# An antibody Fv against a helix and strand of acylphosphatase

The binder, an antibody Fv, covers a helix, a loop and an adjoining strand on the acylphosphatase of Thermogymnomonas acidicola. Structures and the effects of mutations are all inferred by computation rather than measured.

Target sequence: MGMKSYRVRFFGRVQGVNFRRSTADMARRLGVRGWVMNMPDGSVEALLQGPEERVRELVDYCRTSIRLASVTRVQLEEVEAEEFMDFTVRL

Starting binder: VH: EVQLVESGGGLVQPGGSLRLSCAASGFTSDAESFHWVRQAPGKGLEWVASIYVWFGSASYADSVKGRFTISADTSKNTAYLQMNSLRAEDTAVYYCARDYGEPGEISNHGGFAYWGQGTLVTVSS VL: DIQMTQSPSSLSASVGDRVTITCRASQSVSGNFLAWYQQKPGKAPKLLIYSTSELASGVPSRFSGSRSGTDFTLTISSLQPEDFATYYCQQYHKGNRYTFGQGTKVELK

Predicted complex (target, then binder):
Amino acid sequence: MGMKSYRVRFFGRVQGVNFRRSTADMARRLGVRGWVMNMPDGSVEALLQGPEERVRELVDYCRTSIRLASVTRVQLEEVEAEEFMDFTVRL
Amino acid sequence: EVQLVESGGGLVQPGGSLRLSCAASGFTSDAESFHWVRQAPGKGLEWVASIYVWFGSASYADSVKGRFTISADTSKNTAYLQMNSLRAEDTAVYYCARDYGEPGEISNHGGFAYWGQGTLVTVSS
Amino acid sequence: DIQMTQSPSSLSASVGDRVTITCRASQSVSGNFLAWYQQKPGKAPKLLIYSTSELASGVPSRFSGSRSGTDFTLTISSLQPEDFATYYCQQYHKGNRYTFGQGTKVELK
């Protein structure tokens, strides 16, 4: 199973609700690398790198399971990216 | 024009099986989710099952879990409901439903914008 | 799972009346994932309101939705002849699960 990179944007009530930390914690648990950050328009963007099944699992977790968040839309695109060694929260 | 067309309903004895299909057409992108909702004669609406195709995740009402299986074939833009061990209380019109889909986007607006016209399943001895 | 209790189960009204239907969630919910549907005999349900208060495409502005705590309300500001139907609420829950209310029949007085 090859490594995949996805750029993902989460819309809805996703800032100020512990979204980035919850994403990072689950990413590390799943072995997904990359980053997550708040965007000026109120959305959250992430670069998610790992086995496709683990990336899909992480996106579904973020979409449905972060207690204080309400995700209304998810945009995602497979991309080419440099290799990441960990998962970071960016400001 | 967006359409959902259900098929596969009919008369079946208790303990029997049926497979329902929901063919989607006129959507501009691959289906991201499909939902089955049923309505017994003279009764209200009951959610049955959902599949979110890209995630490979399916969910079921407790009343059907272990007996029904939802699946999808994205190459045909079609969802299926395999119904096993059917009971009299499964008698209903079965509707297929969807939220809308945009290319590269998974949306959850908290409601089903598109519905088929339903297919009748009758389970009787 | 969250239960959705609609009230009233039925009501009689005249054309021009203001009609209010309530759905109550059995526990506190985060987010605004409640929808309202209209259904006429022999027809599939039609989406009226999504995300608690957003009007679906082509739905007349006399329909509106609101929320107060665990109570969600559908209001028809001035009932029209085509509005005699059964109305259902529907809540989306975490874990990709859905629950419908039991329905409210709106009949001509």

Numbering runs sequentially along each chain. Heavy-chain CDR-H2 lies against the target helix around Arg56, Val59, Asp60 and Arg63, while CDR-H3 makes backbone hydrogen bonds with the strand from Thr72 to Leu76. The light chain meets Arg63 and the connecting loop. Each variant is compared with the parent sequence, the best design so far.

## Light-chain S30N and K94I

Light-chain Ser30 grazes target Arg67 and Ser70, and Lys94 hydrogen-bonds to the backbone of target Ile66 and Ala69. Predicted engagement by this variant persists essentially unchanged, and the parent stays. Asn30 hydrogen-bonds to target Arg13 and the Arg67 backbone, while Ile94 only brushes Thr64, so gains and losses may cancel.

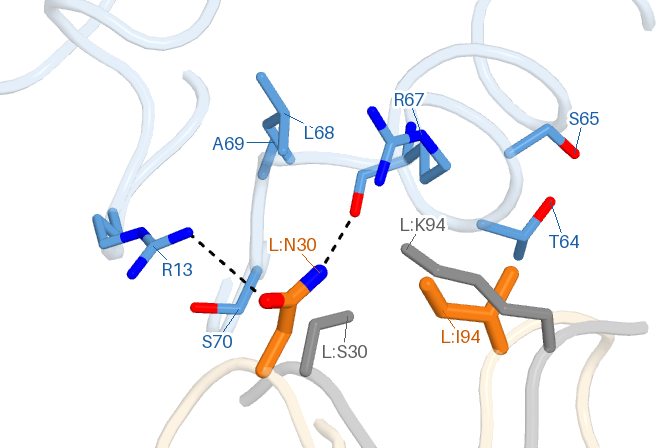
Light-chain S30N and K94I near target Arg13, Thr64 and Arg67, with old side chains gray, new ones orange and target residues blue. Throughout, dashed lines are the polar contacts of just the one model drawn; the text goes by what most predictions agree on, which may be fewer bonds.

## Light-chain K94Q and N96Y

Light-chain Lys94 binds the target loop's backbone, and Asn96 hydrogen-bonds to target Arg63. With these mutations, the binder is predicted to hold the target less firmly. No reliable pose emerges, leaving the cause uncertain.

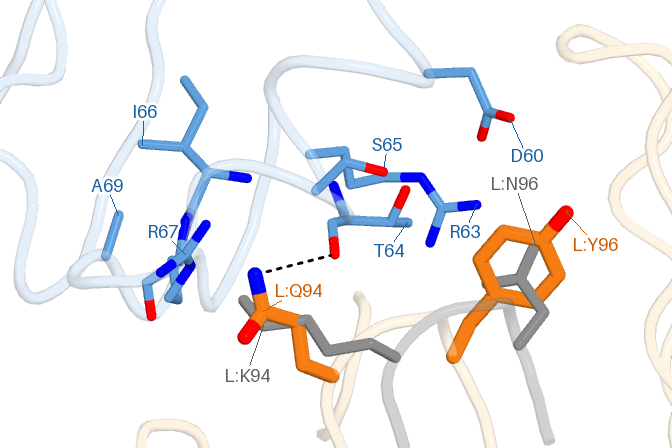
Light-chain K94Q and N96Y near target Arg63, Ile66 and Ala69.

## Heavy-chain W54L, Y100E and N108D

Heavy-chain Trp54 rests on target Tyr6, Arg56, Val59 and Leu76. Tyr100 has no steady contact, and Asn108 pairs backbones with target Thr72. Together, the mutations appear to disfavor predicted binding strongly. The model cannot place the variant confidently; losing tryptophan's broad surface is one possible cause.

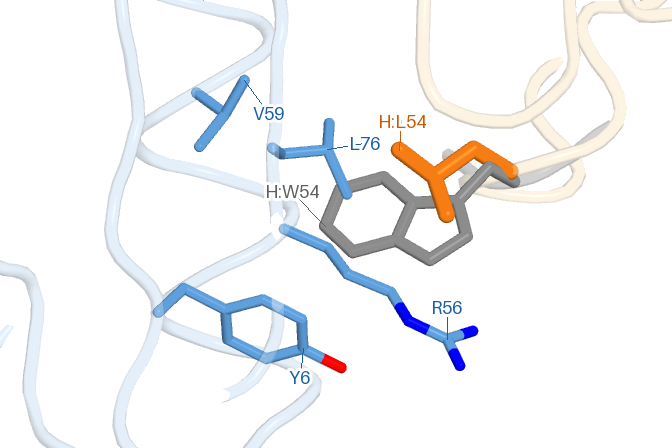
Heavy-chain W54L, overlaid on the parent pose, near target Tyr6, Arg56, Val59 and Leu76.

## Heavy-chain N108Y

Heavy-chain Asn108 makes its backbone hydrogen bond to target Thr72. When it comes to N108Y, predicted binding stays about where it was, and the parent is retained. Tyr108 instead lies against target Arg73, while heavy-chain Tyr52 loses contact with target Arg63, apparently an even trade.

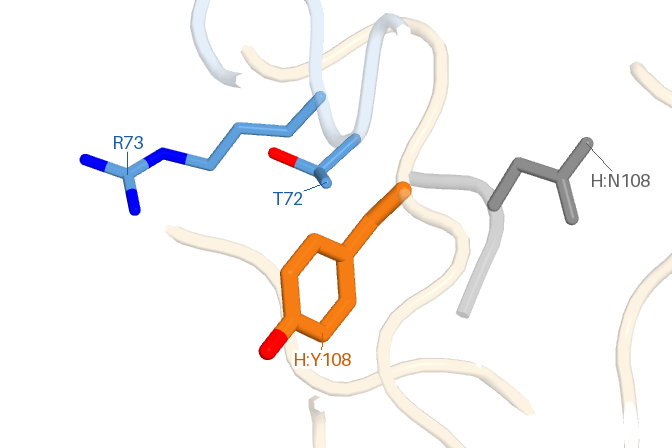
Heavy-chain N108Y near target Thr72 and Arg73.

## Heavy-chain F55S and S57G, light-chain Y92Q

Heavy-chain Phe55 covers target Val59, Asp60 and Arg63, and Ser57 hydrogen-bonds to Asp60. Light-chain Tyr92 skims target Arg63 and Thr64. Modelled engagement by this variant wanes. Its pose is uncertain, but smaller side chains plausibly leave the helix poorly covered.

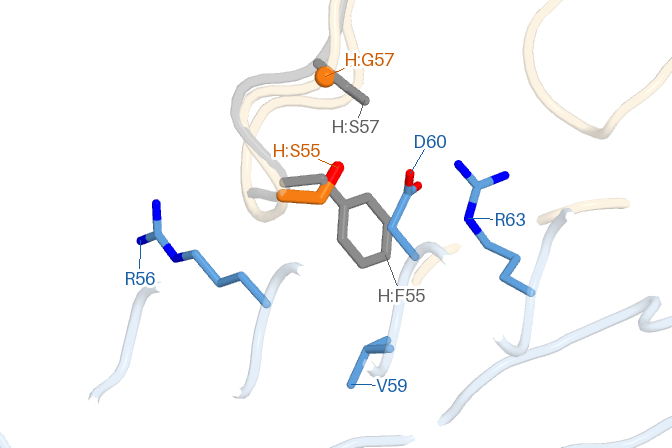
Heavy-chain F55S and S57G near target Val59, Asp60 and Arg63.

## Heavy-chain F55D

Here only heavy-chain Phe55, on the same helical patch, is replaced. With F55D, the binder is expected to hold the target much less firmly. No dependable pose results. Aspartate probably both removes nonpolar packing and puts negative charge beside target Asp60.

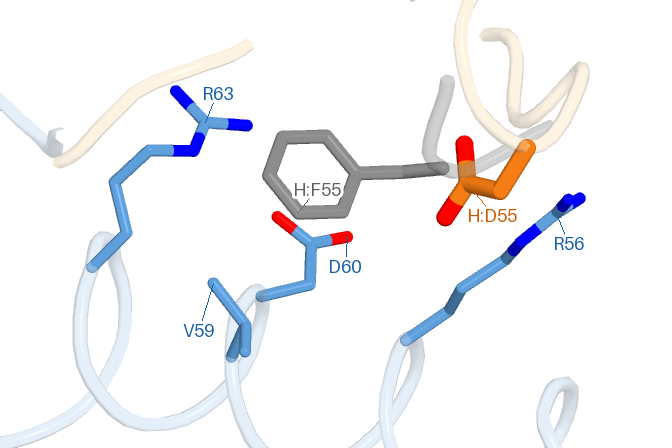
Heavy-chain F55D, overlaid on the parent pose, near target Val59, Asp60 and Arg63.

## Heavy-chain H109L, light-chain S30Y

Heavy-chain His109 has no steady contact, and light-chain Ser30 grazes the target loop. As a pair, the mutations appear to favor predicted binding, and both enter the parent sequence. Leu109 pairs backbones with target Thr72, while Tyr30 just reaches Ser70. Better strand pairing may be responsible, though neither mutation is tested alone.

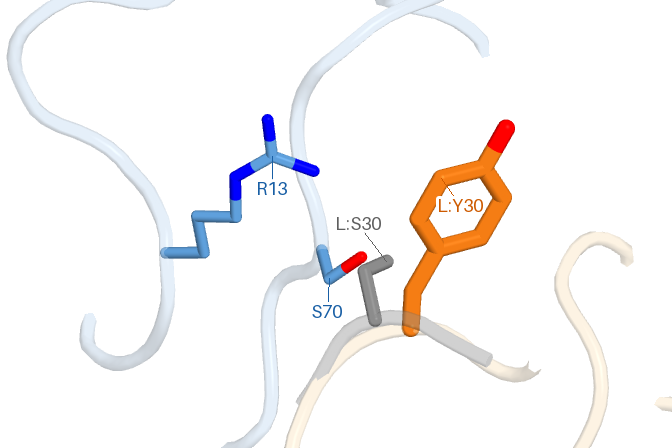
Light-chain S30Y near target Arg13 and Ser70, with the old binder overlaid on the new pose.

## Heavy-chain L109Q, light-chain N96S

Heavy-chain Leu109 bonds to the target Thr72 backbone, and light-chain Asn96 to target Arg63. For this pair, computed binding gets worse. Ser96 keeps its bond, but Gln109 merely rests against Thr72. Heavy-chain Asn108 gains contacts with target Arg63 and Val71, yet Ile106 loses packing on target Val74 and Leu76, and Ser107 its backbone bond to Val74. This suggests that CDR-H3 slips along the strand.

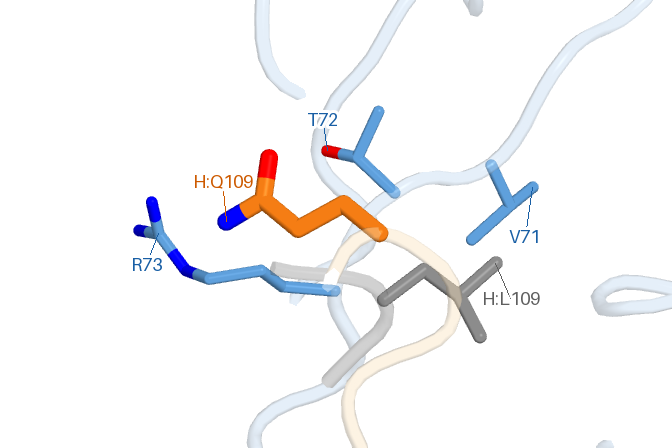
Heavy-chain L109Q near target Val71, Thr72 and Arg73.

## Heavy-chain Y52A and L109Y, light-chain F33L

Heavy-chain Tyr52 leans on target Arg63, Leu109 bonds to target Thr72, and light-chain Phe33 spans target Ser70 to Thr72. Predicted engagement by this variant weakens. Ala52 hardly reaches Arg63, Tyr109 trades its backbone bond for packing on Arg73, and Leu33 retains only Thr72. Heavy-chain Ser107 and light-chain Asn96 also lose hydrogen bonds, so the cost is probably distributed.

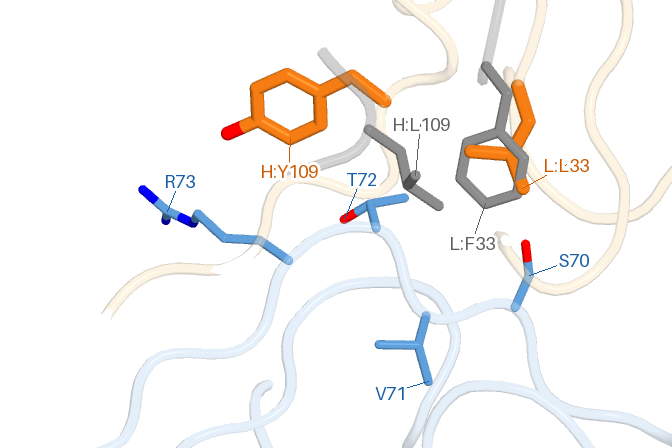
Light-chain F33L and heavy-chain L109Y near target Ser70 to Arg73.

## Heavy-chain G104S, light-chain K94L

Heavy-chain Gly104 pairs backbones with target Leu76, and light-chain Lys94 now only brushes the region from target Thr64 to Arg67. With these mutations, the modelled hold is far less firm. No trustworthy pose is found, though CDR-H3 may depend on glycine's conformational freedom.

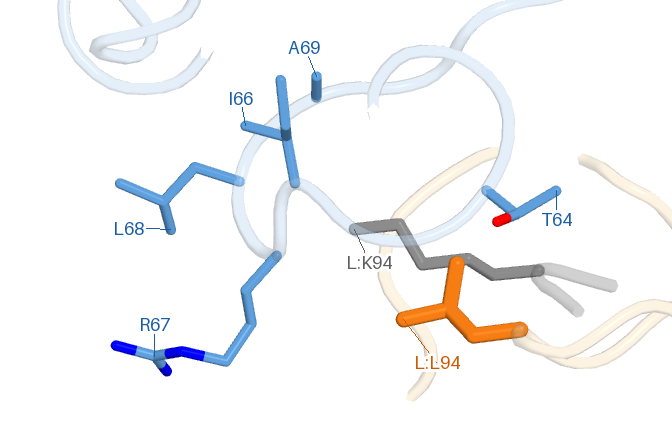
Light-chain K94L near target Thr64, Ile66 and Arg67.

## Heavy-chain F55I, G56R and G110S

Heavy-chain Phe55 covers target Val59, Asp60 and Arg63, whereas Gly56 and Gly110 lack steady contacts. Taken together, the mutations appear to favor computed binding, and all three are carried forward. Ile55 keeps nonpolar bulk against Asp60 and Arg63, and Ser110 makes no lasting contact. Heavy-chain Arg56 lies against target Arg56, where packing may offset the like charges. Individual contributions remain unresolved.

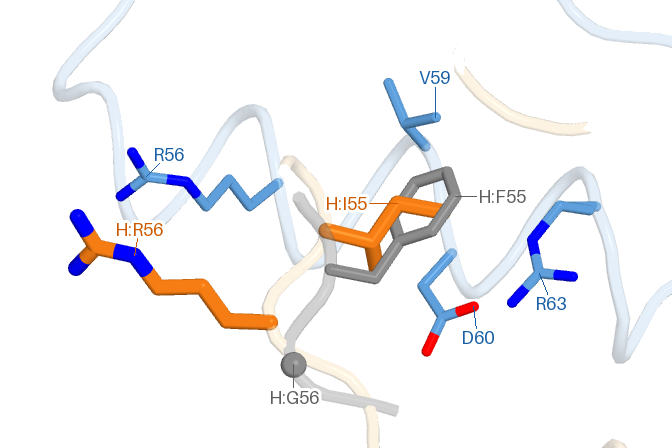
Heavy-chain F55I and G56R near target Arg56, Val59, Asp60 and Arg63.

## Heavy-chain G104T

Heavy-chain Gly104 bonds to the backbone of target Leu76. When it comes to G104T, predicted binding gets worse. Thr104 preserves that bond, so the contacts offer no explanation. A side chain here may strain the loop, which would also fit the serine variant.

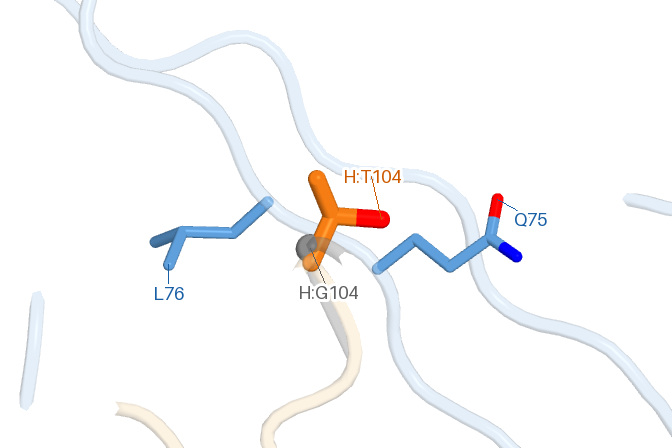
Heavy-chain G104T near target Gln75 and Leu76.

## Heavy-chain Y52M and W54Y

Heavy-chain Tyr52 now only grazes target Arg63, while Trp54 covers target Tyr6, Val55, Arg56, Val59 and Leu76. Modelled engagement by this variant falls sharply. Its placement is uncertain, but a single aromatic ring may be too small for tryptophan's site.

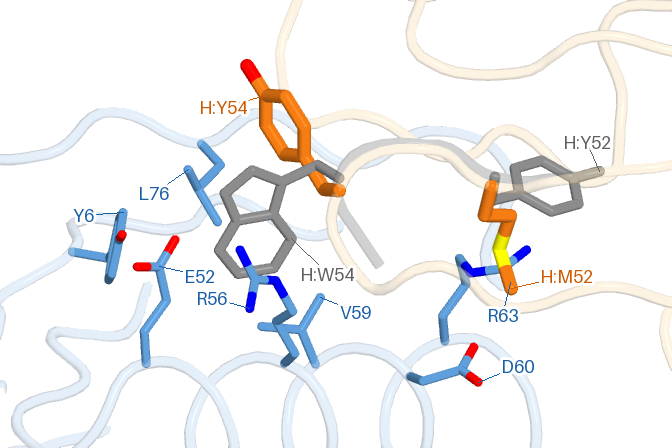
Heavy-chain Y52M and W54Y, overlaid on the parent pose, near target Tyr6, Val59, Arg63 and Leu76.

## Heavy-chain W54T, E105L and I106Y

Heavy-chain Trp54 spans helix and strand, Glu105 forms a salt bridge with target Arg73, and Ile106 contacts target Val74 and Leu76. With these mutations, the binder is predicted to hold far less firmly. No credible pose remains, and any of the three could be responsible.

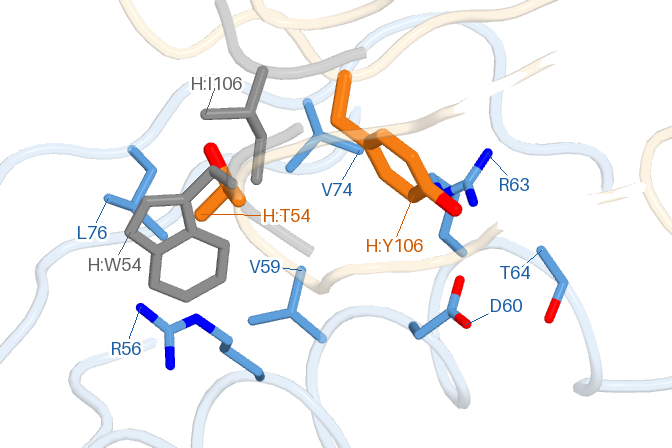
Heavy-chain W54T and I106Y, overlaid on the parent pose, near target Val59, Val74 and Leu76.

## Heavy-chain W54I and S57R, light-chain F33V

Heavy-chain Trp54 occupies its broad patch, Ser57 brushes target Asp60, and light-chain Phe33 covers target Ser70 to Thr72. Jointly, the mutations appear to disfavor predicted binding strongly. The pose shifts: Ile54 keeps only target Leu76 and a backbone hydrogen bond with Arg56, and Val33 scarcely reaches Thr72. Arg57 meets target Glu57 and Asp60, apparently too little to offset this and lost CDR-H3 contacts with the strand.

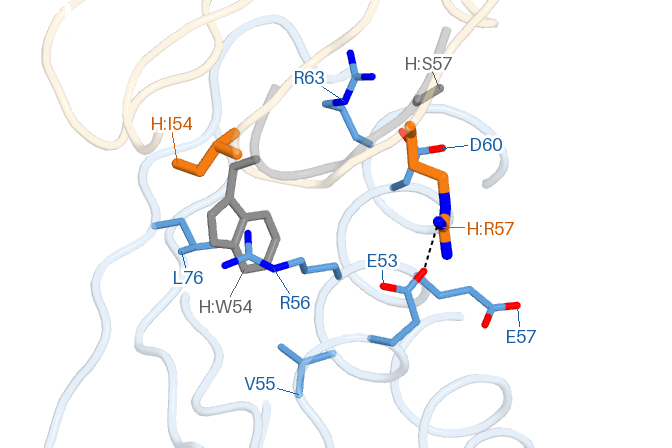
Heavy-chain W54I and S57R near target Arg56, Glu57, Asp60 and Leu76.

## Heavy-chain Y52N, W54I and L109D

Heavy-chain Tyr52 skims target Arg63, Trp54 spans helix and strand, and Leu109 bonds to target Thr72. For this combination, expected binding gets much worse. Asn52 has no steady partner, Ile54 only grazes target Arg56 and Leu76, and Asp109 touches Thr72 without the backbone bond. Despite new helix contacts elsewhere, CDR-H3 loses contacts with target Val74, suggesting that both anchors loosen.

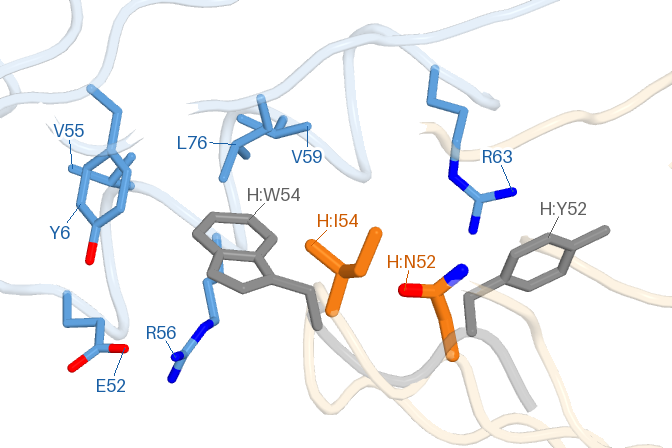
Heavy-chain Y52N and W54I near target Arg56, Arg63 and Leu76.

## Light-chain Y30D

Light-chain Tyr30 now hydrogen-bonds to the backbone of target Ala69. Predicted engagement by the Y30D variant wanes. Asp30 gains a salt bridge with target Arg13 and a hydrogen bond to Ser70, so the contacts do not readily explain the decline. They may not repay the cost of stripping water from a carboxylate.

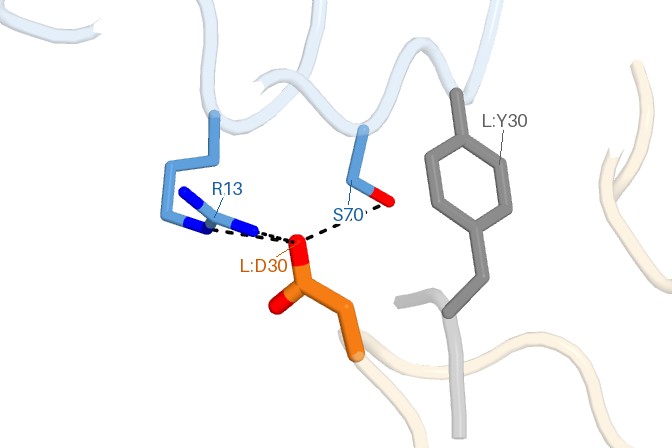
Light-chain Y30D near target Arg13 and Ser70, with the old binder overlaid on the new pose.

## Light-chain N96D

Light-chain Asn96 hydrogen-bonds to target Arg63. With N96D, the binder is predicted to hold the target more firmly, and the mutation is kept. Asp96 turns the contact into a salt bridge with almost no change in size, which probably outweighs repulsion from nearby target Asp60.

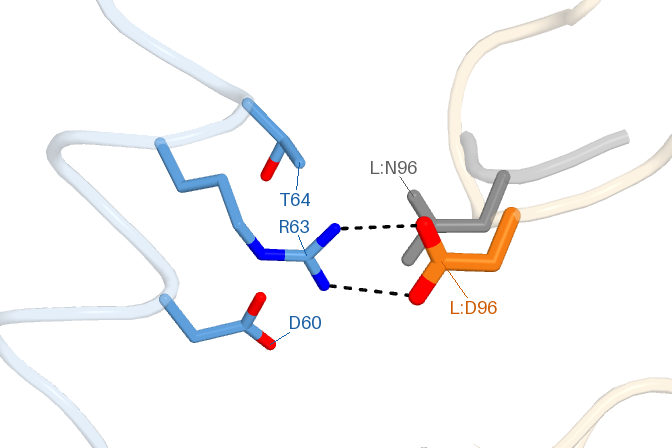
Light-chain N96D near target Asp60, Arg63 and Thr64.

## The resulting design

The best design carries heavy-chain F55I, G56R, H109L and G110S with light-chain S30Y and N96D. Its interface is modelled with confidence, and its predicted binding is far better than at the start.

Final binder: VH: EVQLVESGGGLVQPGGSLRLSCAASGFTSDAESFHWVRQAPGKGLEWVASIYVWIRSASYADSVKGRFTISADTSKNTAYLQMNSLRAEDTAVYYCARDYGEPGEISNLSGFAYWGQGTLVTVSS VL: DIQMTQSPSSLSASVGDRVTITCRASQSVYGNFLAWYQQKPGKAPKLLIYSTSELASGVPSRFSGSRSGTDFTLTISSLQPEDFATYYCQQYHKGDRYTFGQGTKVELK

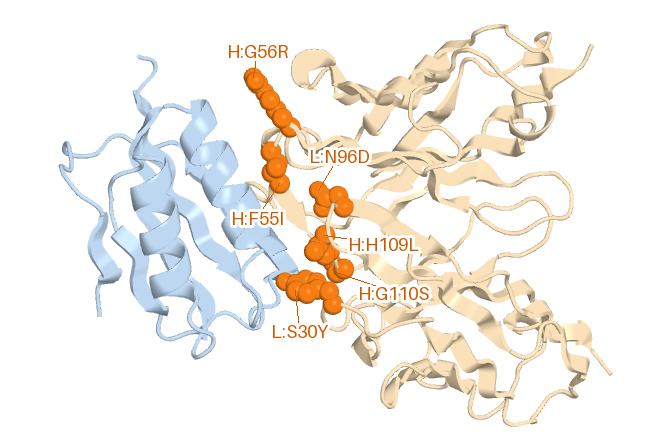
The final complex, with the target pale blue, the binder pale orange and side chains that differ from the start as orange spheres.

## What this target wants

On the helix, the predictions favor a large aromatic at heavy-chain 54, a nonpolar side chain at heavy-chain 55 and a carboxylate at light-chain 96 facing target Arg63. Every variant lacking Trp54 fares far worse in the model, although each carries other mutations too.

Along the strand, they favor intact backbone pairing with target Thr72, Val74 and Leu76, with heavy-chain Gly104 and Leu109 at either end. Heavy-chain Glu105 against target Arg73, nonpolar heavy-chain Ile106, and light-chain Tyr30 and Phe33 over the loop complete the preferred interface, while heavy-chain 108 tolerates tyrosine.

The predictions argue against shrinking Trp54, adding a side chain at heavy-chain 104, or placing aspartate at heavy-chain 55 or light-chain 30. Even on this arginine-rich surface, the modelled value of a negative charge depends on where it sits and what it replaces.